# Editing a minibinder against an Enterococcus cecorum mobilization protein

Target, mobilization protein from Enterococcus cecorum: MEMKEIRIRNISSHEYEQLKKLAERLNYPNLNQFLLSQFKTIIDNGSLNYLHNEFVDELLELKELQKEINENMVKLQVTEIGLKNQVDQYGQAIMLWLELLEYSMKNVR

Starting minibinder, 66 residues: DEEKIRQLRELKDKILEKFARITKAMFKVLKSSDGELIKELFSEIRKLIREIRSEFKEQLKIFKEL

Here is the predicted structure of the unmutated complex.
């Protein structure tokens, strides 16, 4: 497996010592392992942000379709109570998912 | 008309089951700090959303035929 090396320039002595102390406080074997874990977090957060934005668009499209279904049911005077209640619940569930997704993004920090 | 109502009821049941699965997966995302599990949960949620979208479009087609 090919491993890569990164050189980071212009770290002040103060910053370097703070990073070493943080790695020790968090029980990492060395600074390299601490930084590798932080790089993984950066990558994971980037992936989650991308997924969140794409999910919002898909959920909004689904909400528009739910509205169209409801409008057609009203137009045709469909009164079967089980079907009407379920279509109403679709809209409520989609709105809940949008709220949960937004909350999830705030808590990934 | 009776056949179309039966088709709408069948789609309703399929969609409801998928809504329940998505909601459960969303709560698992909120409770997890495991990035790999979170990616798997979002992949499942995406698949289910796309299936529901197709089923909603099918319901709309049937409603328009009524």
């Amino acid at each position: 497996m090919e491993m890569k090396e990164i050189r980071i320039r212009n770290i002040s002595s103060h910053e370097y010592e703070q990073l070493k102390k943080l790695a020790e406080r968090l029980n990492y074997p060395n600074l390299n392992q601490f930084l590798l874990s932080q790089f993984k977090t950066i990558i994971d957060n980037g992936s989650l942000n991308y997924l969140h934005n794409e999910f919002v668009d898909e959920l909004l499209e689904l909400k528009e379709l739910q509205k169209e279904i409801n409008e057609n049911m009203v137009k045709l005077q469909v009164t079967e109570i089980g079907l009407k209640n379920q279509v109403d619940q679709y809209g409520q569930a989609i709105m809940l998912w949008l709220e949960l997704l937004e909350y999830s993004m705030k808590n990934v920090r | 008309d009776e056949e179309k109502i039966r088709q709408l009821r069948e789609l309703k049941d399929k969609i409801l089951e998928k809504f329940a699965r998505i909601t459960k997966a969303m709560f698992k995302v909120l409770k997890s700090s495991d990035g790999e599990l979170i990616k798997e949960l979002f992949s499942e949620i995406r698949k289910l959303i796309r299936e529901i979208r197709s089923e909603f479009k099918e319901q709309l087609k049937i409603f328009k035929e009524l």

The site was a largely helical, hydrophobic surface of the target. The binder's first helix ran along target L83, Q86, Y90, W97 and L100. Its second covered target L48, F55, L62 and I69, beside the acidic E54, E58 and E61.

All structures were predicted and all binding effects computed from them, with nothing measured. Each trial was compared with the parent sequence, the best design up to that point.

## Trial 1: K to I at position 12, F to M at position 19

Changing K to I at position 12 and F to M at position 19, both in the first helix, gave a large predicted gain. I12 kept the lysine's contact with target Q86 and added Y90. M19 lay against target Y90, A93, I94 and W97, as the phenylalanine had. Elsewhere, binder Q59 gained a hydrogen bond to target Y90, while binder R46 lost its salt bridge to E58. Flexible methionine may fit among the aromatic rings more easily, but neither edit was tested alone. Both entered the parent sequence.

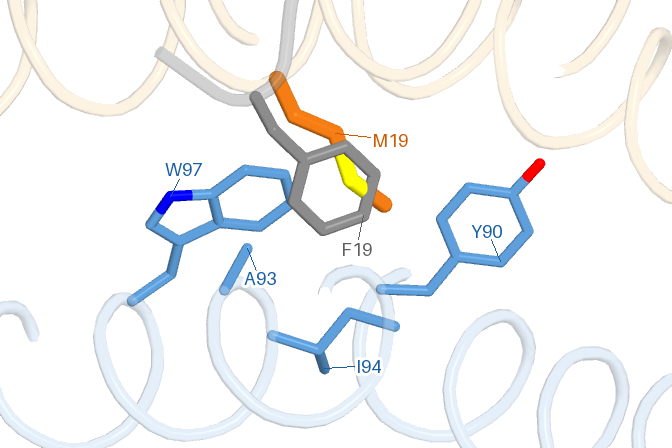
F to M at position 19 beside target Y90, A93, I94 and W97, with the old side chain gray, the new one orange and target residues blue. Throughout, dashed lines are the polar contacts of just the one model drawn; only those that persist from model to model count as bonds in the text.

## Trial 2: F to N at position 27

F to N at position 27, in the first helix, made a poorer predicted binder. The phenylalanine had rested on target L100, which asparagine only grazed. A small polar amide probably covered the leucine less well, and the edit was dropped.

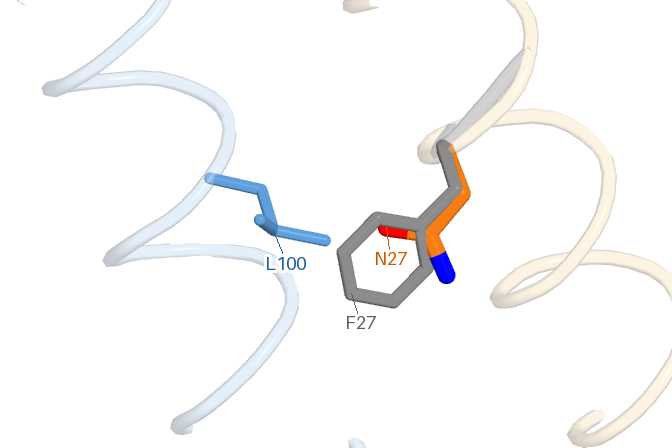
F to N at position 27 near target L100, with the old binder overlaid on the new pose.

## Trial 3: D to L at position 34, I to M at position 52

D to L at position 34, in the loop between the helices, and I to M at position 52, in the second helix, were together predicted to diminish binding sharply. L34 reached target L48, where the aspartate had made no stable contact. M52 touched target L59, L62, K63 and L98, whereas isoleucine had met only L62. These contacts belonged to a different pose, so they may have displaced a better arrangement. Neither edit was kept.

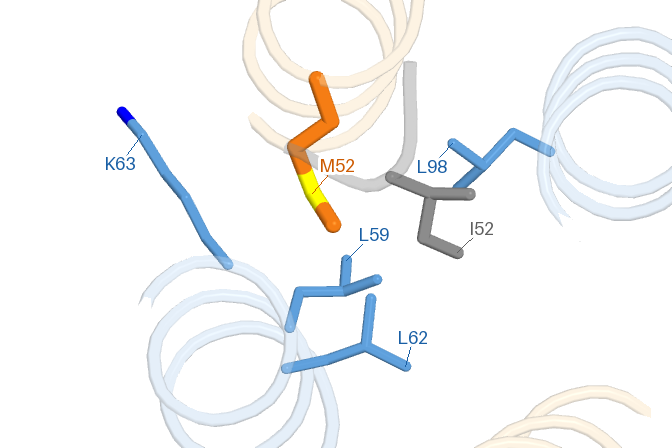
I to M at position 52 with target L59, L62, K63 and L98, the old binder overlaid on the new pose.

## Trial 4: F to H at position 42

F to H at position 42, in the second helix, left predicted binding about the same. Phenylalanine had touched target L48 and L51, while histidine touched L51 and F55. Another flat ring seemed an adequate substitute despite its polarity. The parent sequence retained F42.

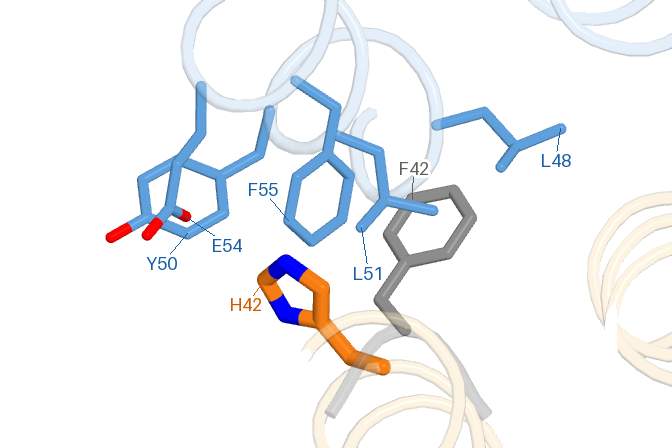
F to H at position 42 among target L48, L51, E54 and F55.

## Trial 5: L to M at position 66

L to M at position 66, the binder's last residue, was predicted to boost binding. Leucine had sat against target L76, whereas methionine only brushed L76 and V78. Binder I5 also picked up target E80, and binder R46 lost packing against E54. These small shifts did not clearly explain the result. M66 was carried forward.

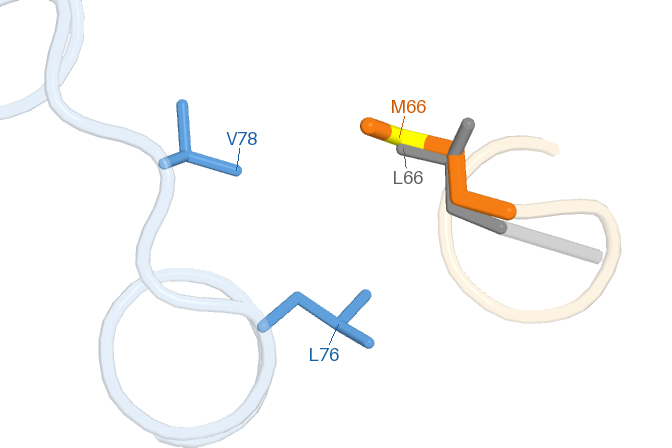
L to M at position 66 beside target L76 and V78.

## Trial 6: R to K at position 53

With R to K at position 53, in the second helix, expected binding hardly moved. Lysine preserved both the salt bridge to target E61 and the packing against E61 and L62, as suits another long, positive side chain. R53 stayed.

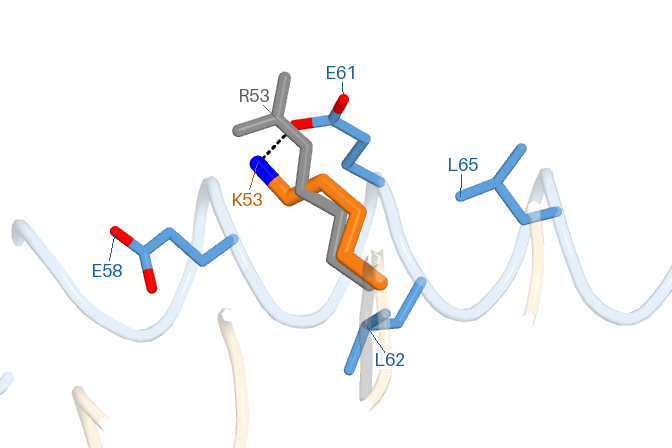
R to K at position 53 near target E58, E61, L62 and L65.

## Trial 7: R to H at position 53

R to H at position 53 gave a predicted loss. Histidine lay against target L62 and L65 but lacked arginine's salt bridge to E61. The missing charge pair or an awkward fit of the ring could have been responsible, and this trial could not separate them. The edit was discarded.

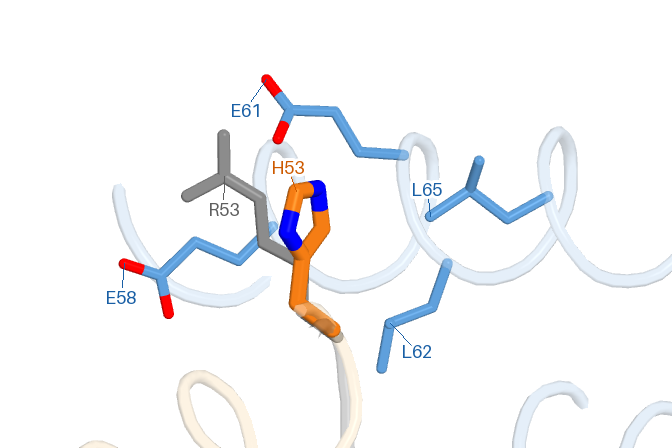
R to H at position 53 near target E58, E61, L62 and L65.

## Trial 8: I to L at position 12

The design with I to L at position 12 was expected to be a weaker binder. Leucine kept the contacts with target Q86 and Y90 and added L83, while binder R9 lost its hold on L83. Since the two side chains are similarly hydrophobic, leucine's shape may have crowded this part of the first helix. I12 remained.

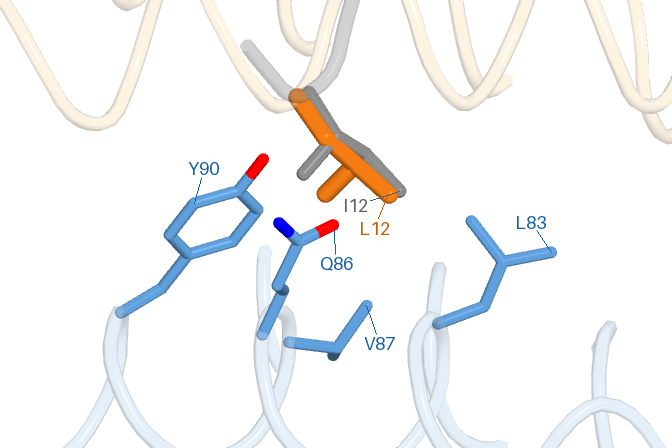
I to L at position 12 beside target L83, Q86, V87 and Y90.

## Trial 9: R to T at position 53, F to W at position 63

R to T at position 53 and F to W at position 63, both in the second helix, produced no clear predicted change. Threonine gave up the salt bridge to target E61 and only skimmed E61, L62 and L65. Tryptophan kept target I69, M73 and L76, trading N72 for V78. The larger ring appeared to be accommodated, although the edits could have offset each other. Neither was adopted.

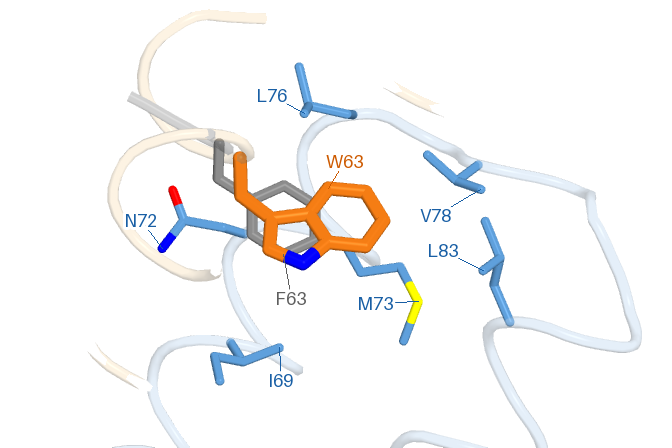
F to W at position 63 with target I69, N72, M73, L76 and V78.

## Trial 10: M to Y at position 19

M to Y at position 19 made a much poorer predicted binder. Tyrosine still met target Y90, A93 and W97 but lost I94, and binder L16 lost target Y90. The rigid ring and its hydroxyl probably fitted badly where methionine could bend toward I94. M19 was retained.

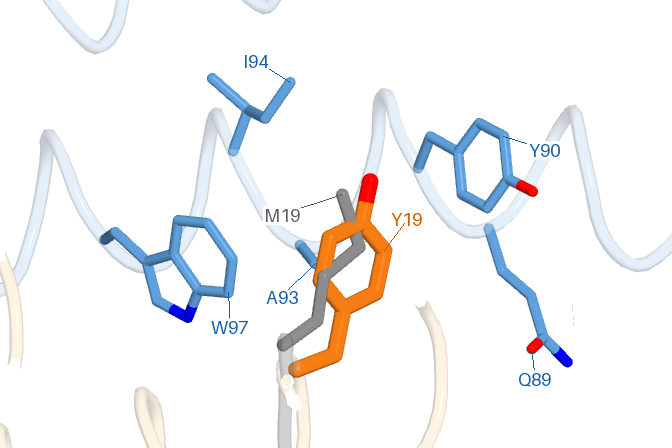
M to Y at position 19 among target Y90, A93, I94 and W97.

## Trial 11: I to V at position 38, I to E at position 49

A large predicted loss followed I to V at position 38 and I to E at position 49, both in the second helix. V38 touched target L51 in place of a faint contact with L48. I49 had packed against target F55, E58 and L59, whereas E49 met E61 and brought its negative charge close to E58. Repulsion and lost hydrophobic packing were plausible causes, though the valine's share was unknown. Both edits were dropped.

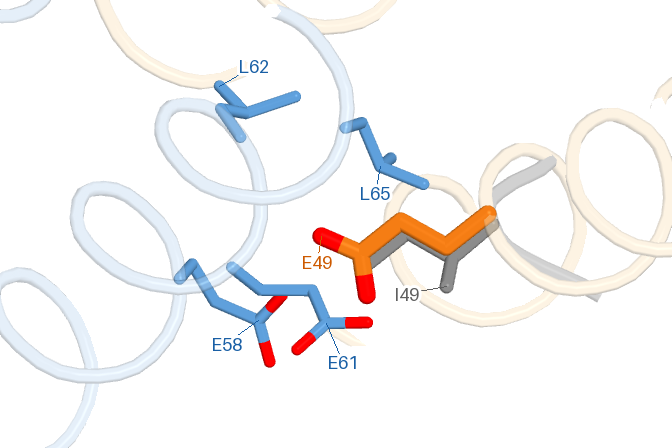
I to E at position 49 near target E58, E61, L62 and L65, with the old binder overlaid on the new pose.

## Trial 12: L to M at position 30

L to M at position 30, late in the first helix, was roughly neutral for predicted binding. Methionine kept target L100 and exchanged S104 for Y103. Either hydrophobic side chain seemed able to cover this patch, and L30 stayed.

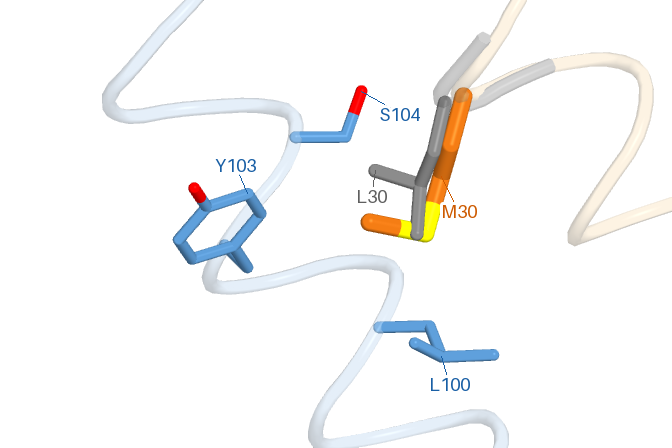
L to M at position 30 beside target L100, Y103 and S104.

## Trial 13: F to I at position 42

F to I at position 42 was predicted to diminish binding greatly. Isoleucine kept target L51 and F55 but exchanged L48 for E54. The pose shifted, and binder M26 lost target W97. Given that histidine had been tolerated, a flat ring probably mattered more here than hydrophobicity alone. The edit was not kept.

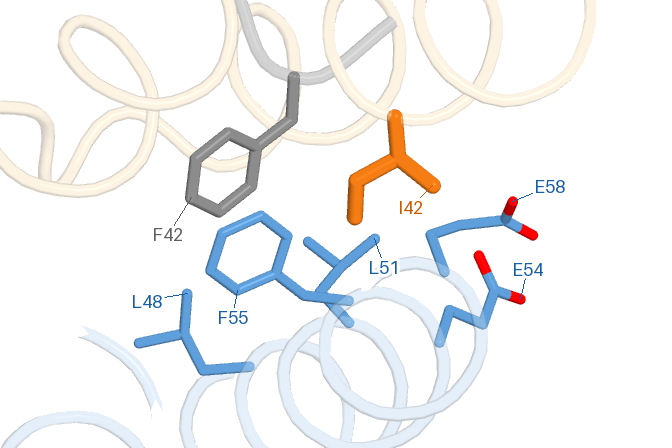
F to I at position 42 among target L48, L51, E54 and F55.

## Trial 14: M to Y at position 19, K to H at position 39

Combining M to Y at position 19 with K to H at position 39 gave a design expected to be a far weaker binder. Y19 again lost target I94. In the second helix, H39 touched target L51, where lysine had no lasting contact. Tyrosine alone had caused a large predicted loss, so it probably accounted for this one too. Neither edit was retained.

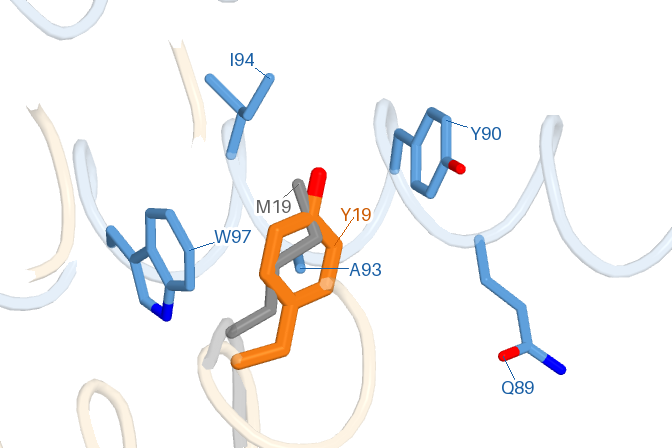
M to Y at position 19 beside target Y90, A93, I94 and W97.

## Trial 15: Q to N at position 59, M to T at position 66

Q to N at position 59, in the second helix, and M to T at position 66 yielded a much poorer predicted binder. Q59 had packed against target I69 and Y90 and hydrogen-bonded to Y90, while M66 had brushed L76 and V78. Neither replacement held a contact with the target. Both were probably too short to reach, though their effects could not be separated. The parent sequence was unchanged.

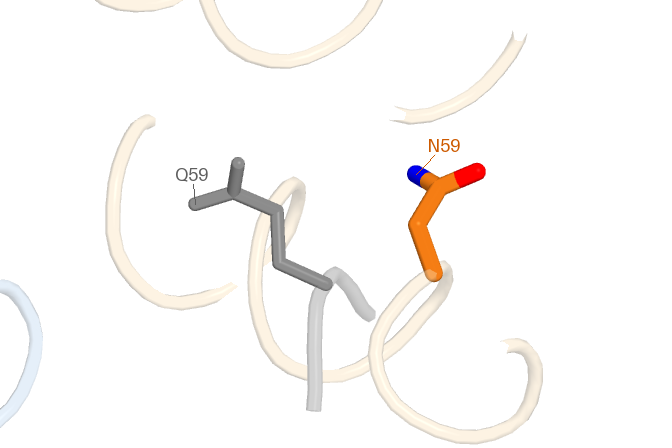
Q to N at position 59, with the old binder overlaid on the new pose and no target residue near enough to draw.

## Trial 16: I to G at position 12

I to G at position 12 produced a better predicted binder. Glycine made only faint contact with target Q86 and Y90, where isoleucine had packed. However, binder L8 gained target L83, and binder R9 gained G82 and a backbone hydrogen bond to Q86. Although glycine usually destabilizes helices, removing the side chain may have let this one settle closer, consistent with crowding by leucine. G12 entered the parent sequence.

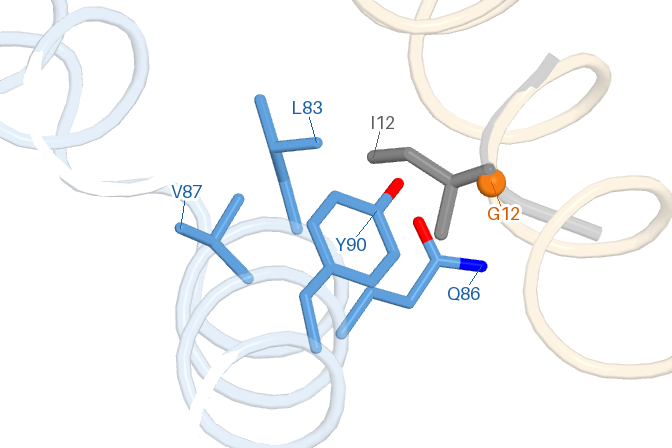
I to G at position 12 beside target L83, Q86, V87 and Y90.

## Trial 17: R to E at position 9

R to E at position 9, early in the first helix, made little difference to predicted binding. The salt bridge to target E80 gave way to a pairing of like charges. Glutamate nevertheless kept the L83 contact and the backbone hydrogen bond to Q86, and added a hydrogen bond to the L83 backbone, which may have compensated. R9 stayed.

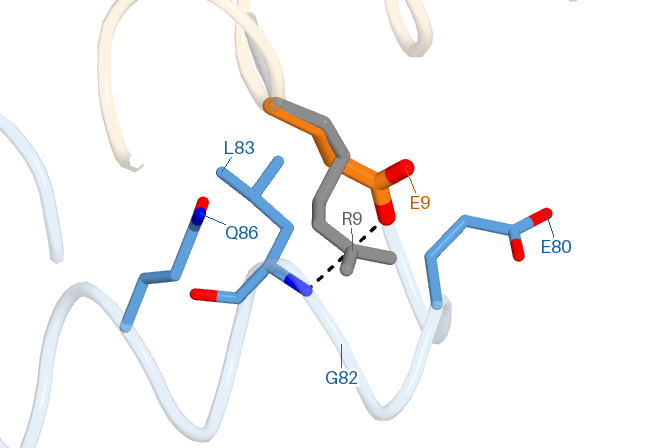
R to E at position 9 near target E80, G82, L83 and Q86.

## Trial 18: R to Q at position 53

Predicted binding held about level with R to Q at position 53. Glutamine lost the salt bridge to target E61 but lay against L62 and L65. The bridge therefore seemed dispensable, pointing to ring shape as histidine's likelier problem. The edit was not adopted.

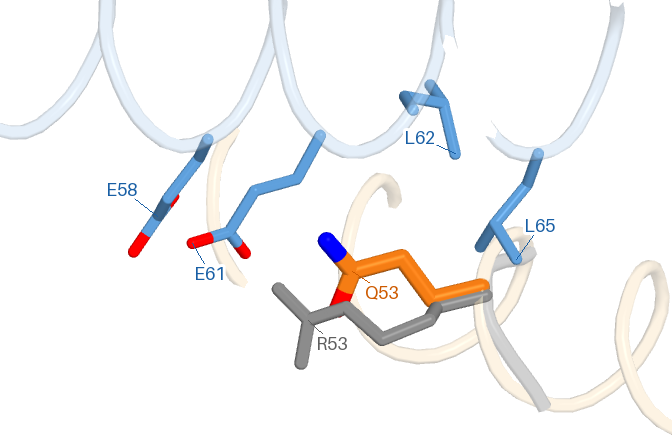
R to Q at position 53 near target E58, E61, L62 and L65.

## The resulting design

The best design came from trial 16 and differed from the start by K to G at position 12, F to M at position 19 and L to M at position 66. It was a far better predicted binder, with a confidently modelled interface.

Final sequence: DEEKIRQLRELGDKILEKMARITKAMFKVLKSSDGELIKELFSEIRKLIREIRSEFKEQLKIFKEM

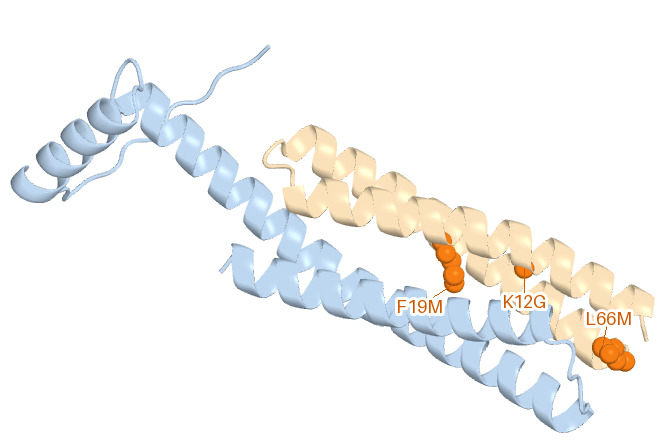
The whole final complex, with the target pale blue, the binder pale orange and side chains that differ from the start as orange spheres.

## What the target wants from a binder

Along the first helix, the predictions favored glycine at binder position 12, facing target Q86 and Y90, and flexible methionine at 19, against Y90, A93, I94 and W97. Target L100 was well served by phenylalanine at binder position 27 and leucine or methionine at 30.

Along the second helix, they favored a flat ring at 42, near target L51 and F55. Edit pairs tentatively supported hydrophobic isoleucine at 49 and glutamine at 59, long enough to hydrogen-bond to target Y90. At the terminal position 66, methionine was preferred to leucine. The salt bridges from binder positions 9 and 53 appeared optional.

The predictions argued against leucine at 12, tyrosine at 19, asparagine at 27, isoleucine at 42 and histidine at 53. Less certainly, they also disfavored an acid at 49 beside target E58, shorter side chains at 59 and 66, and the pose-changing combination of leucine at 34 with methionine at 52.